The binder covers a surface of the bacterial nucleotide binding protein PINc that centres on a loop carrying glutamine, tyrosine and arginine side chains. The patch extends over an adjoining short strand, a helix near the C-terminus, and loop and helix residues from earlier in the chain.

Target sequence: MKLVLDTNVLIAAFIARGTCHELLEHCALRHTIFISDFILNEFETNLVSKFGFTAEEAAAAAALVHTRAVMHSPEPLSERVCRDRDDDNVLALALAASADCIVTGDKDLLLLAQYRGLPVVAPGEFWQFENSYRR

Starting antibody Fv: VH: QVQLVQSGAEVKKPGASVKVSCKASGYTFTLRTIHWVRQAPGQGLEWMGWIFPFNGGTNYTQMFQGRVTMTRDTSISTAYMEVSRLRSDDTAVYYCARLRDHEKPTYAMDVWGKGTTVTVSS VL: QSALTQPPSASGSPGQSVTISCTGTSSDVEYLNYVSWYQQHPGKAPKLMIYEVSRRPSGVPDRFSGSKSGNTASLTVSGLQAEDEADYYCSSVADVNTWVFGGGTKLTVL

This is the structural model for those sequences.
């Protein structure tokens, strides 16, 4: 599958062992993960501003994410979809990459349920979604 | 062979509710959005809404907000559409249709059910 | 919400070409990049003929073609045949994750 993991899923995978950590390792092995400059910048910025990383630590974490993912430079959406415009950047990436789903804990994205045929899936729902996809 | 098989014709009185079923086969039901479209006698196609069967998420046209409920049962690959507080102008053929593959942005409905005639008469 | 305007009728003789228009508002120009066209014979379900402006599903004859210029999409039926007599609908997005159909065009083969 072609996947987009939301910034918060990526952060959770780096901060604590748990569902998001296992998800990232599995997806890096079994699927193709897409990222953009927006996601990498948001990831790196939030690690410093919200999680107390030094700039060097955050840059190293961003580099590790980059080595596990394929970079895309999406065009902005032609419409405003989400309450938070930054969430529209996640949608734009997923459309540009022809992703099979977005994995996110963000409730505003999850309320869409799907966008233009693009599924929006919670991390806890990913394993069930993957099983349905492989059939 | 991909199919959407709809329930049979219904006759209802004003104020009642109707629930139409749409059983999918030949593809993975949970991965494709199901649309509902109606057509009154001698009239054009009118989009009602969609359901995404994986998570049950829905979106309805403004005209049907508060009167339509779309649900699904993933164990039997079946989508449902229910209209409450029926009026005589709800007399129509109700179609279910599958959204085309999600590989790229598309607004096309590639497989259609045969339709379910709902007649609302006093 | 976006509206799609189609002529109520169109006609042509066998062997001719007929073009059916589908006009959105000027703000809908980008959404018309996803326009689809449906054929409906009396008493039958609609059938997808064209998607993404100009793409044909497998099994649709190449005499059916689609195009777009500005806020107008067009369906062209060339080499017109008697079985092409039907109602034709365009469809596209109307708003976020919502759909709309045009009012339909009755194509008569003379």
């Amino acid at each position: 599958m072609k996947l987009v993991l939301d910034t918060n899923v990526l952060i959770a995978a780096f901060i604590a062992r748990g569902t998001c950590h296992e998800l990232l390792e599995h997806c890096a092995l079994r699927h193709t993960i897409f990222i953009s400059d927006f996601i990498l910048n948001e990831f790196e910025t939030n690690l410093v501003s919200k999680f107390g990383f030094t700039a060097e630590e955050a840059a190293a974490a961003a580099a590790l994410v980059h080595t596990r993912a394929v970079m895309h430079s999406p065009e902005p959406l032609s419409e405003r979809v989400c309450r938070d415009r930054d969430d529209d950047n996640v949608l734009a990436l997923a459309l540009a990459a022809s992703a099979d789903c977005i994995v996110t804990g963000d409730k505003d994205l999850l309320l869409l349920a799907q966008y233009r045929g693009l599924p929006v899936v919670a991390p806890g729902e990913f394993w069930q979604f993957e099983n349905s996809y492989r059939r | 062979q991909v199919q959407l098989v709809q329930s049979g014709a219904e006759v209802k009185k004003p104020g009642a509710s109707v629930k139409v079923s749409c059983k999918a086969s030949g593809y993975t039901f949970t991965l494709r959005t199901i649309h509902w479209v109606r057509q009154a006698p001698g009239q054009g196609l009118e989009w009602m809404g969609w359901i995404f069967p994986f998570n049950g998420g829905t979106n309805y046209t403004q005209m049907f907000q508060g009167r339509v409920t779309m649900t699904r049962d993933t164990s039997i690959s079946t989508a449902y559409m229910e209209v409450s507080r029926l009026r005589s102008d709800d007399t129509a053929v109700y179609y279910c249709a599958r959204l085309r593959d999600h590989e790229k942005p598309t607004y096309a409905m590639d497989v259609w059910g045969k339709g379910t005639t709902v007649t609302v008469s006093s | 919400q976006s509206a799609l305007t189609q002529p109520p009728s169109a006609s042509g003789s066998p062997g001719q070409s007929v073009t059916i228009s589908c006009t959105g508002t000027s703000s809908d120009v980008e959404y018309l990049n996803y326009v689809s066209w449906y054929q409906q014979h009396p008493g039958k379900a609609p059938k997808l003929m064209i998607y993404e402006v100009s793409r044909r599903p497998s099994g649709v004859p190449d005499r059916f073609s689609g195009s777009k210029s500005g806020n107008t999409a067009s369906l062209t039926v060339s080499g017109l045949q008697a079985e092409d007599e039907a109602d034709y609908y365009c469809s596209s997005v109307a708003d976020v994750n919502t759909w709309v159909f045009g009012g339909g065009t009755k194509l008569t083969v003379l």

Residues are numbered sequentially along each chain, not by an antibody convention. Binder residues are labelled heavy-chain or light-chain. All structures and binding outcomes described here are computational estimates, and none has been measured. Each variant is made from the template, the best design so far, and compared with it.

## Variant 1: heavy-chain Phe54 and light-chain Asn97

Heavy-chain Phe54 to Leu in CDR-H2 is combined with light-chain Asn97 to Asp in CDR-L3. The phenylalanine rests against target Val121, Glu125, Gln128 and Phe129. The asparagine hydrogen-bonds to the backbone of target Gln114 and Arg116 and touches Tyr115.

The variant ranks far worse than the template. It cannot be placed reliably on the target, so its contacts are unknown. Leucine may cover less of the helix than the ring does, and aspartate lacks the amide that can donate hydrogen bonds to backbone carbonyls. Either substitution, or both, could be responsible.

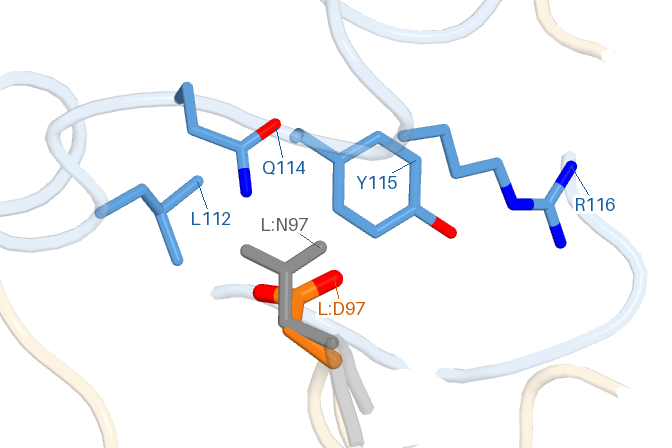
Light-chain Asn97 to Asp, overlaid on the template's pose, with the old side chain in gray, the new one in orange and target Leu112, Gln114, Tyr115 and Arg116 in blue. Only one of the repeated predictions is pictured each time, with dashes for its possible hydrogen bonds; the description keeps to bonds found in a majority of the models.

## Variant 2: heavy-chain Asn55

The substitution is heavy-chain Asn55 to Ile in CDR-H2. The asparagine lies against target Ala113 and hydrogen-bonds to its backbone.

This is a much poorer predicted binder, and its binding mode is uncertain. Isoleucine has no side-chain group for hydrogen bonding, so it probably leaves the target backbone without a partner, and its branched shape may also fit badly.

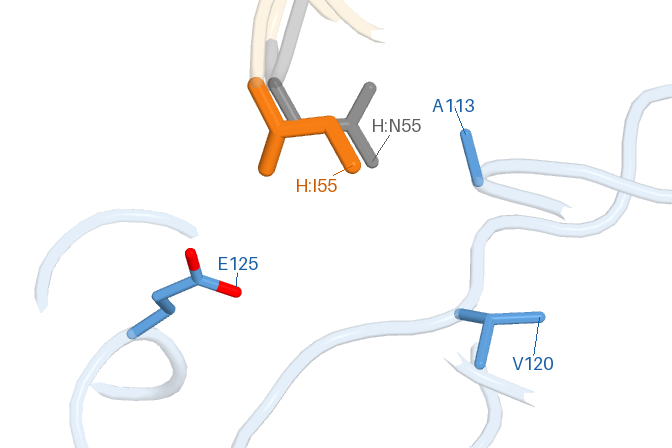
Heavy-chain Asn55 to Ile, with target Ala113, Val120 and Glu125.

## Variant 3: heavy-chain Asn55

Heavy-chain Asn55 to Asp puts a carboxylate of nearly the same shape in place of the amide that bonds to target Ala113.

The variant scores far below the template and yields no dependable model of the complex. Since both a hydrophobic residue and a close acidic mimic fare badly, the position probably depends on the neutral amide and its ability to donate a hydrogen bond.

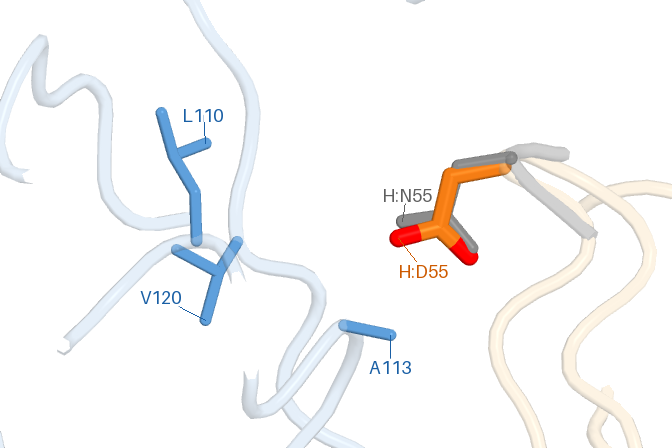
Heavy-chain Asn55 to Asp, overlaid on the template's pose, with target Leu110, Ala113 and Val120.

## Variant 4: heavy-chain Phe52

Heavy-chain Phe52 to Ser changes a CDR-H2 residue whose ring sits against target Gln114 and Pro119, where the central loop meets the strand.

It ranks far worse, and no trustworthy contacts can be assigned. Aromatic rings pack well against proline, and the small, polar serine is likely to leave that surface uncovered.

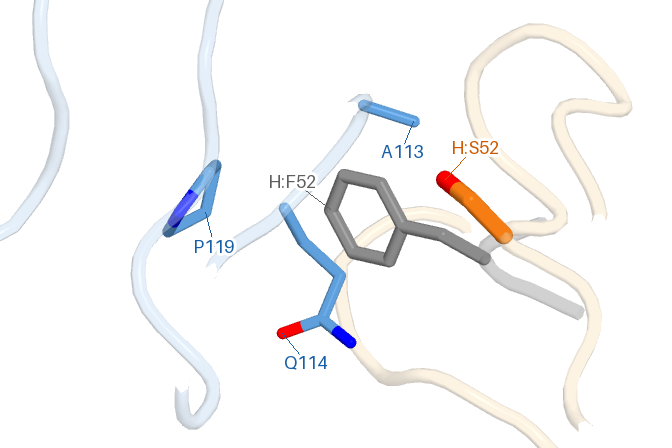
Heavy-chain Phe52 to Ser, overlaid on the template's pose, with target Ala113, Gln114 and Pro119.

## Variant 5: heavy-chain Thr33 and Phe52

Heavy-chain Thr33 to Trp in CDR-H1 accompanies heavy-chain Phe52 to Ile. The threonine only grazes target Gln114, which the phenylalanine contacts along with Pro119.

The pair gives a much poorer predicted binder with an unresolved position on the target. Isoleucine is hydrophobic but lacks a flat ring, while tryptophan may be too bulky beside target Gln114. The two effects cannot be separated here.

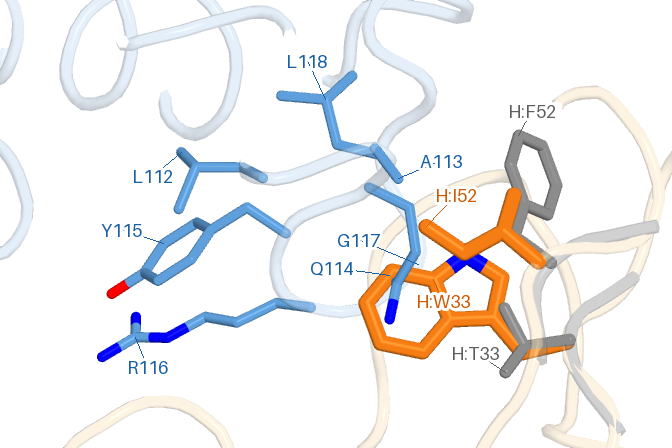
Heavy-chain Phe52 to Ile and Thr33 to Trp, overlaid on the template's pose, with target residues Leu112 through Leu118.

## Variant 6: heavy-chain Tyr107

Heavy-chain Tyr107 to His alters CDR-H3, where the tyrosine both lies against target Arg116 and hydrogen-bonds to it.

The variant scores about level with the template, which is kept. Histidine still leans on target Arg116 but makes no hydrogen bond. This suggests that the bond contributes little and that a smaller ring serves about as well.

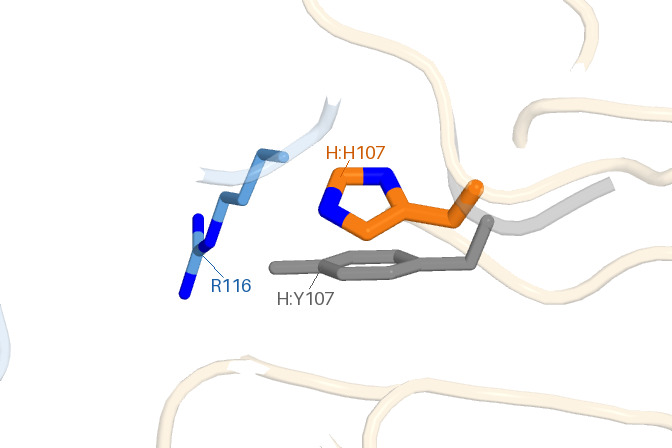
Heavy-chain Tyr107 to His, with target Arg116.

## Variant 7: heavy-chain Phe52

Heavy-chain Phe52 to Glu replaces the ring contacting target Gln114 and Pro119 with a flexible, acidic side chain.

The result falls far below the template, without a credible binding geometry. Partly burying a charge may add a penalty, but the simplest reading is that serine, isoleucine and glutamate all lack the aromatic face, although isoleucine is tested only in combination.

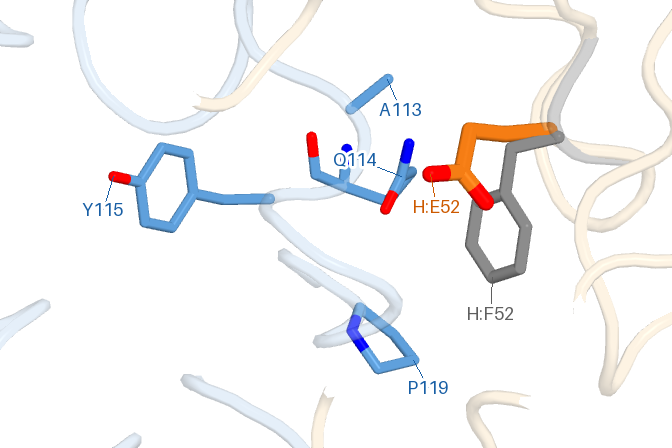
Heavy-chain Phe52 to Glu, overlaid on the template's pose, with target Ala113, Gln114, Tyr115 and Pro119.

## Variant 8: heavy-chain Thr28

Heavy-chain Thr28 to Tyr enlarges a CDR-H1 residue that touches target Ser132 on the C-terminal helix.

This variant ranks worse than the template. Its modelled complex is too uncertain to show what the tyrosine touches, though the large ring may be hard to accommodate beside the end of the helix.

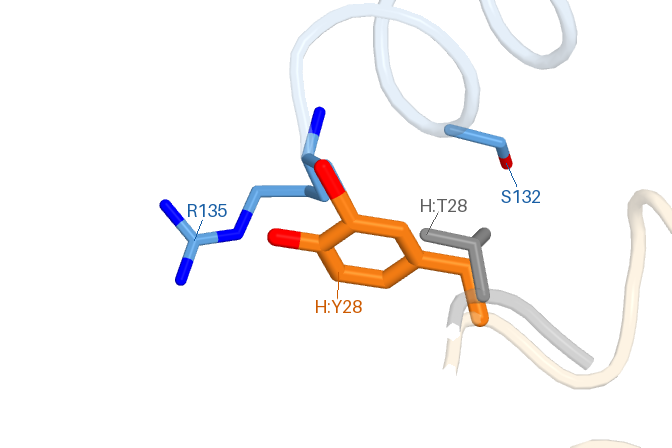
Heavy-chain Thr28 to Tyr, with target Ser132 and Arg135.

## Variant 9: light-chain Glu30 and Val93

Light-chain Glu30 to Arg in CDR-L1 is paired with light-chain Val93 to Ala in CDR-L3. The glutamate hydrogen-bonds to target Ser78, whereas the valine has no persistent contact with the target.

The variant is a better predicted binder and becomes the template, carrying both substitutions forward. The arginine hydrogen-bonds to the backbone of target Ser78 and lies along Ser78 and Glu79. The alanine, like the valine, makes no regular contact. Exchanging a negative charge for a positive one beside target Glu79 is a plausible source of the gain, but an indirect effect of the alanine cannot be excluded.

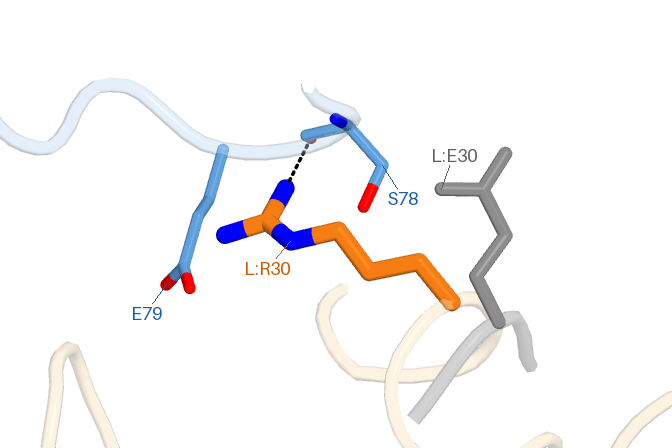
Light-chain Glu30 to Arg, with target Ser78 and Glu79.

## Variant 10: heavy-chain Gly57 and light-chain Arg30

Heavy-chain Gly57 to Phe in CDR-H2 comes with light-chain Arg30 to Leu. The glycine just brushes target Ala113, and the arginine engages target Ser78 and Glu79.

Together they score far below the template, and the binder's placement becomes unreliable. Leucine offers neither the charge nor the hydrogen bonding of arginine, while phenylalanine could crowd target Ala113 or distort a turn that needs glycine. How much each contributes is unknown.

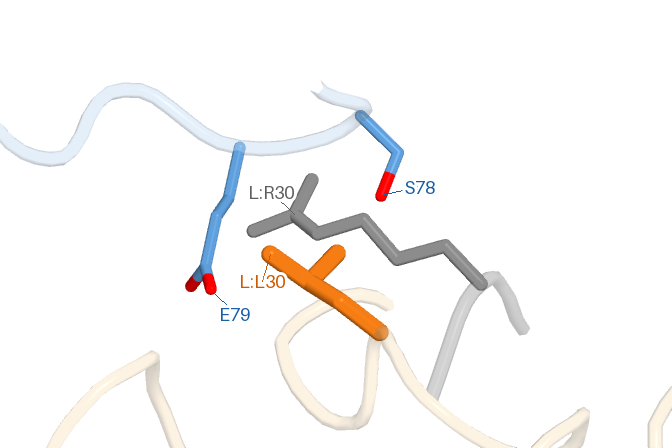
Light-chain Arg30 to Leu, overlaid on the template's pose, with target Ser78 and Glu79.

## Variant 11: light-chain Tyr34

Light-chain Tyr34 to Phe removes the hydroxyl from a CDR-L1 residue that does not consistently reach the target.

The ranking is essentially unchanged, and the template keeps its tyrosine. The phenylalanine rests against target Arg116, but this added contact apparently brings no net benefit, and the hydroxyl seems dispensable.

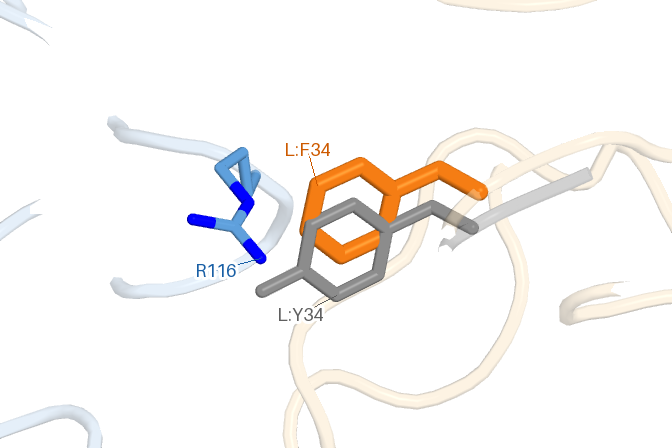
Light-chain Tyr34 to Phe, with target Arg116.

## Variant 12: heavy-chain Thr106

Heavy-chain Thr106 to Asp changes a CDR-H3 residue whose backbone hydrogen-bonds to the backbone of target Arg116.

A much poorer predicted binder results, with no well-defined complex. An acid might seem a natural partner for arginine, but the existing bond joins main-chain atoms and depends on loop shape. Aspartate may alter that shape or carry its charge into a poorly solvated spot.

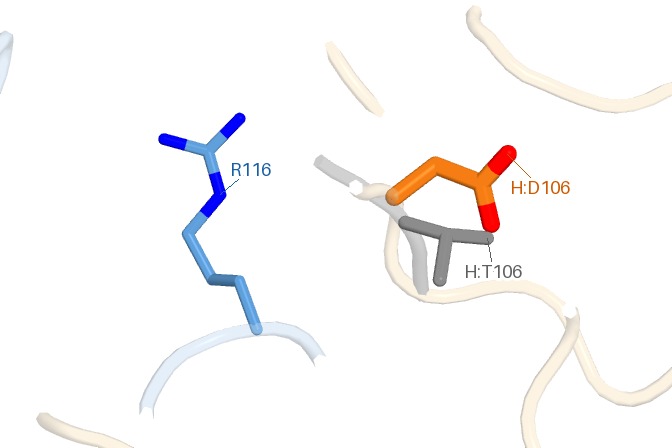
Heavy-chain Thr106 to Asp, with target Arg116.

## Variant 13: heavy-chain Glu103

Heavy-chain Glu103 to Pro also lies in CDR-H3. The glutamate makes no lasting contact with the target.

This variant scores above the template and replaces it. Proline makes no lasting contact either, so direct interactions do not explain the gain. It may stiffen CDR-H3 in a suitable conformation, or losing the negative charge may help.

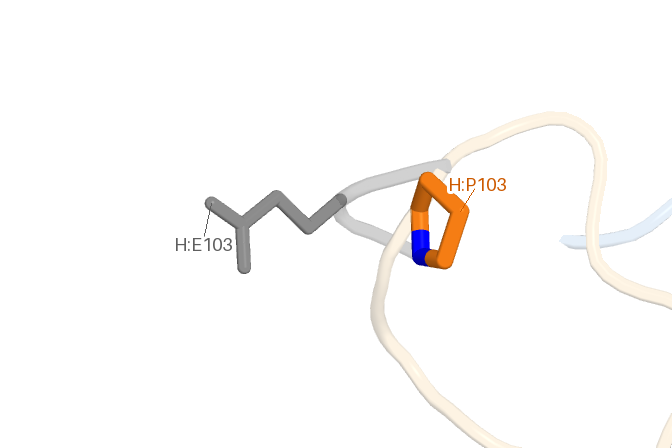
Heavy-chain Glu103 to Pro, with the earlier binder overlaid on the variant's pose and no target residue near enough to draw.

## Variant 14: heavy-chain Lys104

Heavy-chain Lys104 to Asn shortens and neutralizes the next CDR-H3 side chain, which lies against target Gly117.

The variant ranks worse and is not retained. Asparagine only skims target Leu95, Ser98 and Arg116, and the backbone hydrogen bond from light-chain Asp95 to target Arg116 disappears. The long lysine side chain may help seat the target loop, so that replacing it disturbs the light-chain contacts too.

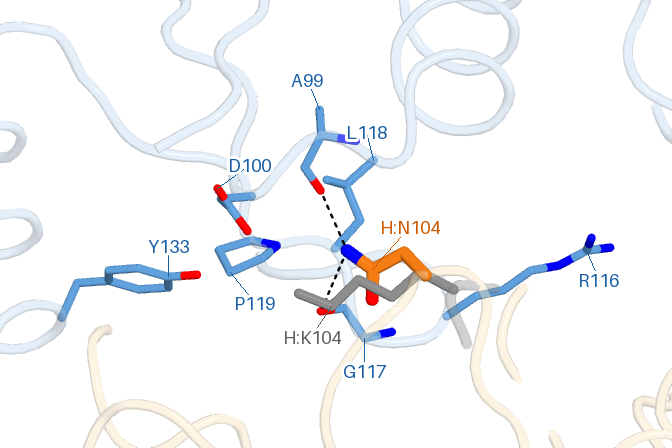
Heavy-chain Lys104 to Asn, with target Asp100, Arg116, Gly117, Tyr133 and neighbouring residues.

## Resulting design

The best design overall is variant 13, which carries light-chain Glu30 to Arg, light-chain Val93 to Ala and heavy-chain Glu103 to Pro. It ranks far better than the starting antibody, and its interface is predicted with confidence.

Its sequence: VH: QVQLVQSGAEVKKPGASVKVSCKASGYTFTLRTIHWVRQAPGQGLEWMGWIFPFNGGTNYTQMFQGRVTMTRDTSISTAYMEVSRLRSDDTAVYYCARLRDHPKPTYAMDVWGKGTTVTVSS VL: QSALTQPPSASGSPGQSVTISCTGTSSDVRYLNYVSWYQQHPGKAPKLMIYEVSRRPSGVPDRFSGSKSGNTASLTVSGLQAEDEADYYCSSAADVNTWVFGGGTKLTVL

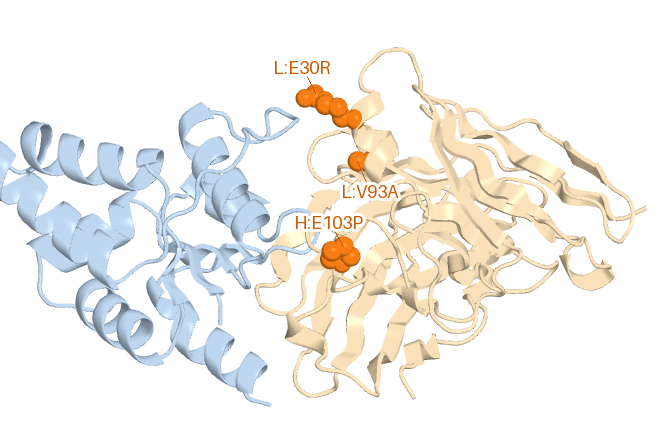
The whole final complex, with the target in pale blue, the binder in pale orange and side chains that differ from the start as orange spheres.

## What the predictions favor

The modelled interface is built around the target loop from Ala113 to Gly117, whose backbone is bonded by heavy-chain Asn55, light-chain Asn97 and the main chain of heavy-chain Thr106. Single substitutions favor keeping the amide of heavy-chain Asn55, the aromatic ring of heavy-chain Phe52, the neutral heavy-chain Thr106 and the long heavy-chain Lys104. The amide of light-chain Asn97 and the ring of heavy-chain Phe54 also look worth keeping, although they are tested only together. Heavy-chain Leu31 and Trp50 and light-chain Val96 add hydrophobic packing whose importance is untested.

Near target Ser78 and Glu79, the predictions favor the basic light-chain Arg30, at least together with light-chain Ala93. In CDR-H3 they favor heavy-chain Pro103, possibly for its effect on loop shape. Beside target Arg116, heavy-chain Tyr107 and light-chain Tyr34 each tolerate a related ring.

The predictions argue against acids in place of heavy-chain Phe52, Asn55 or Thr106, a hydrophobic replacement for heavy-chain Asn55, smaller side chains at heavy-chain Phe52 or Lys104, and a bulky ring at heavy-chain Thr28.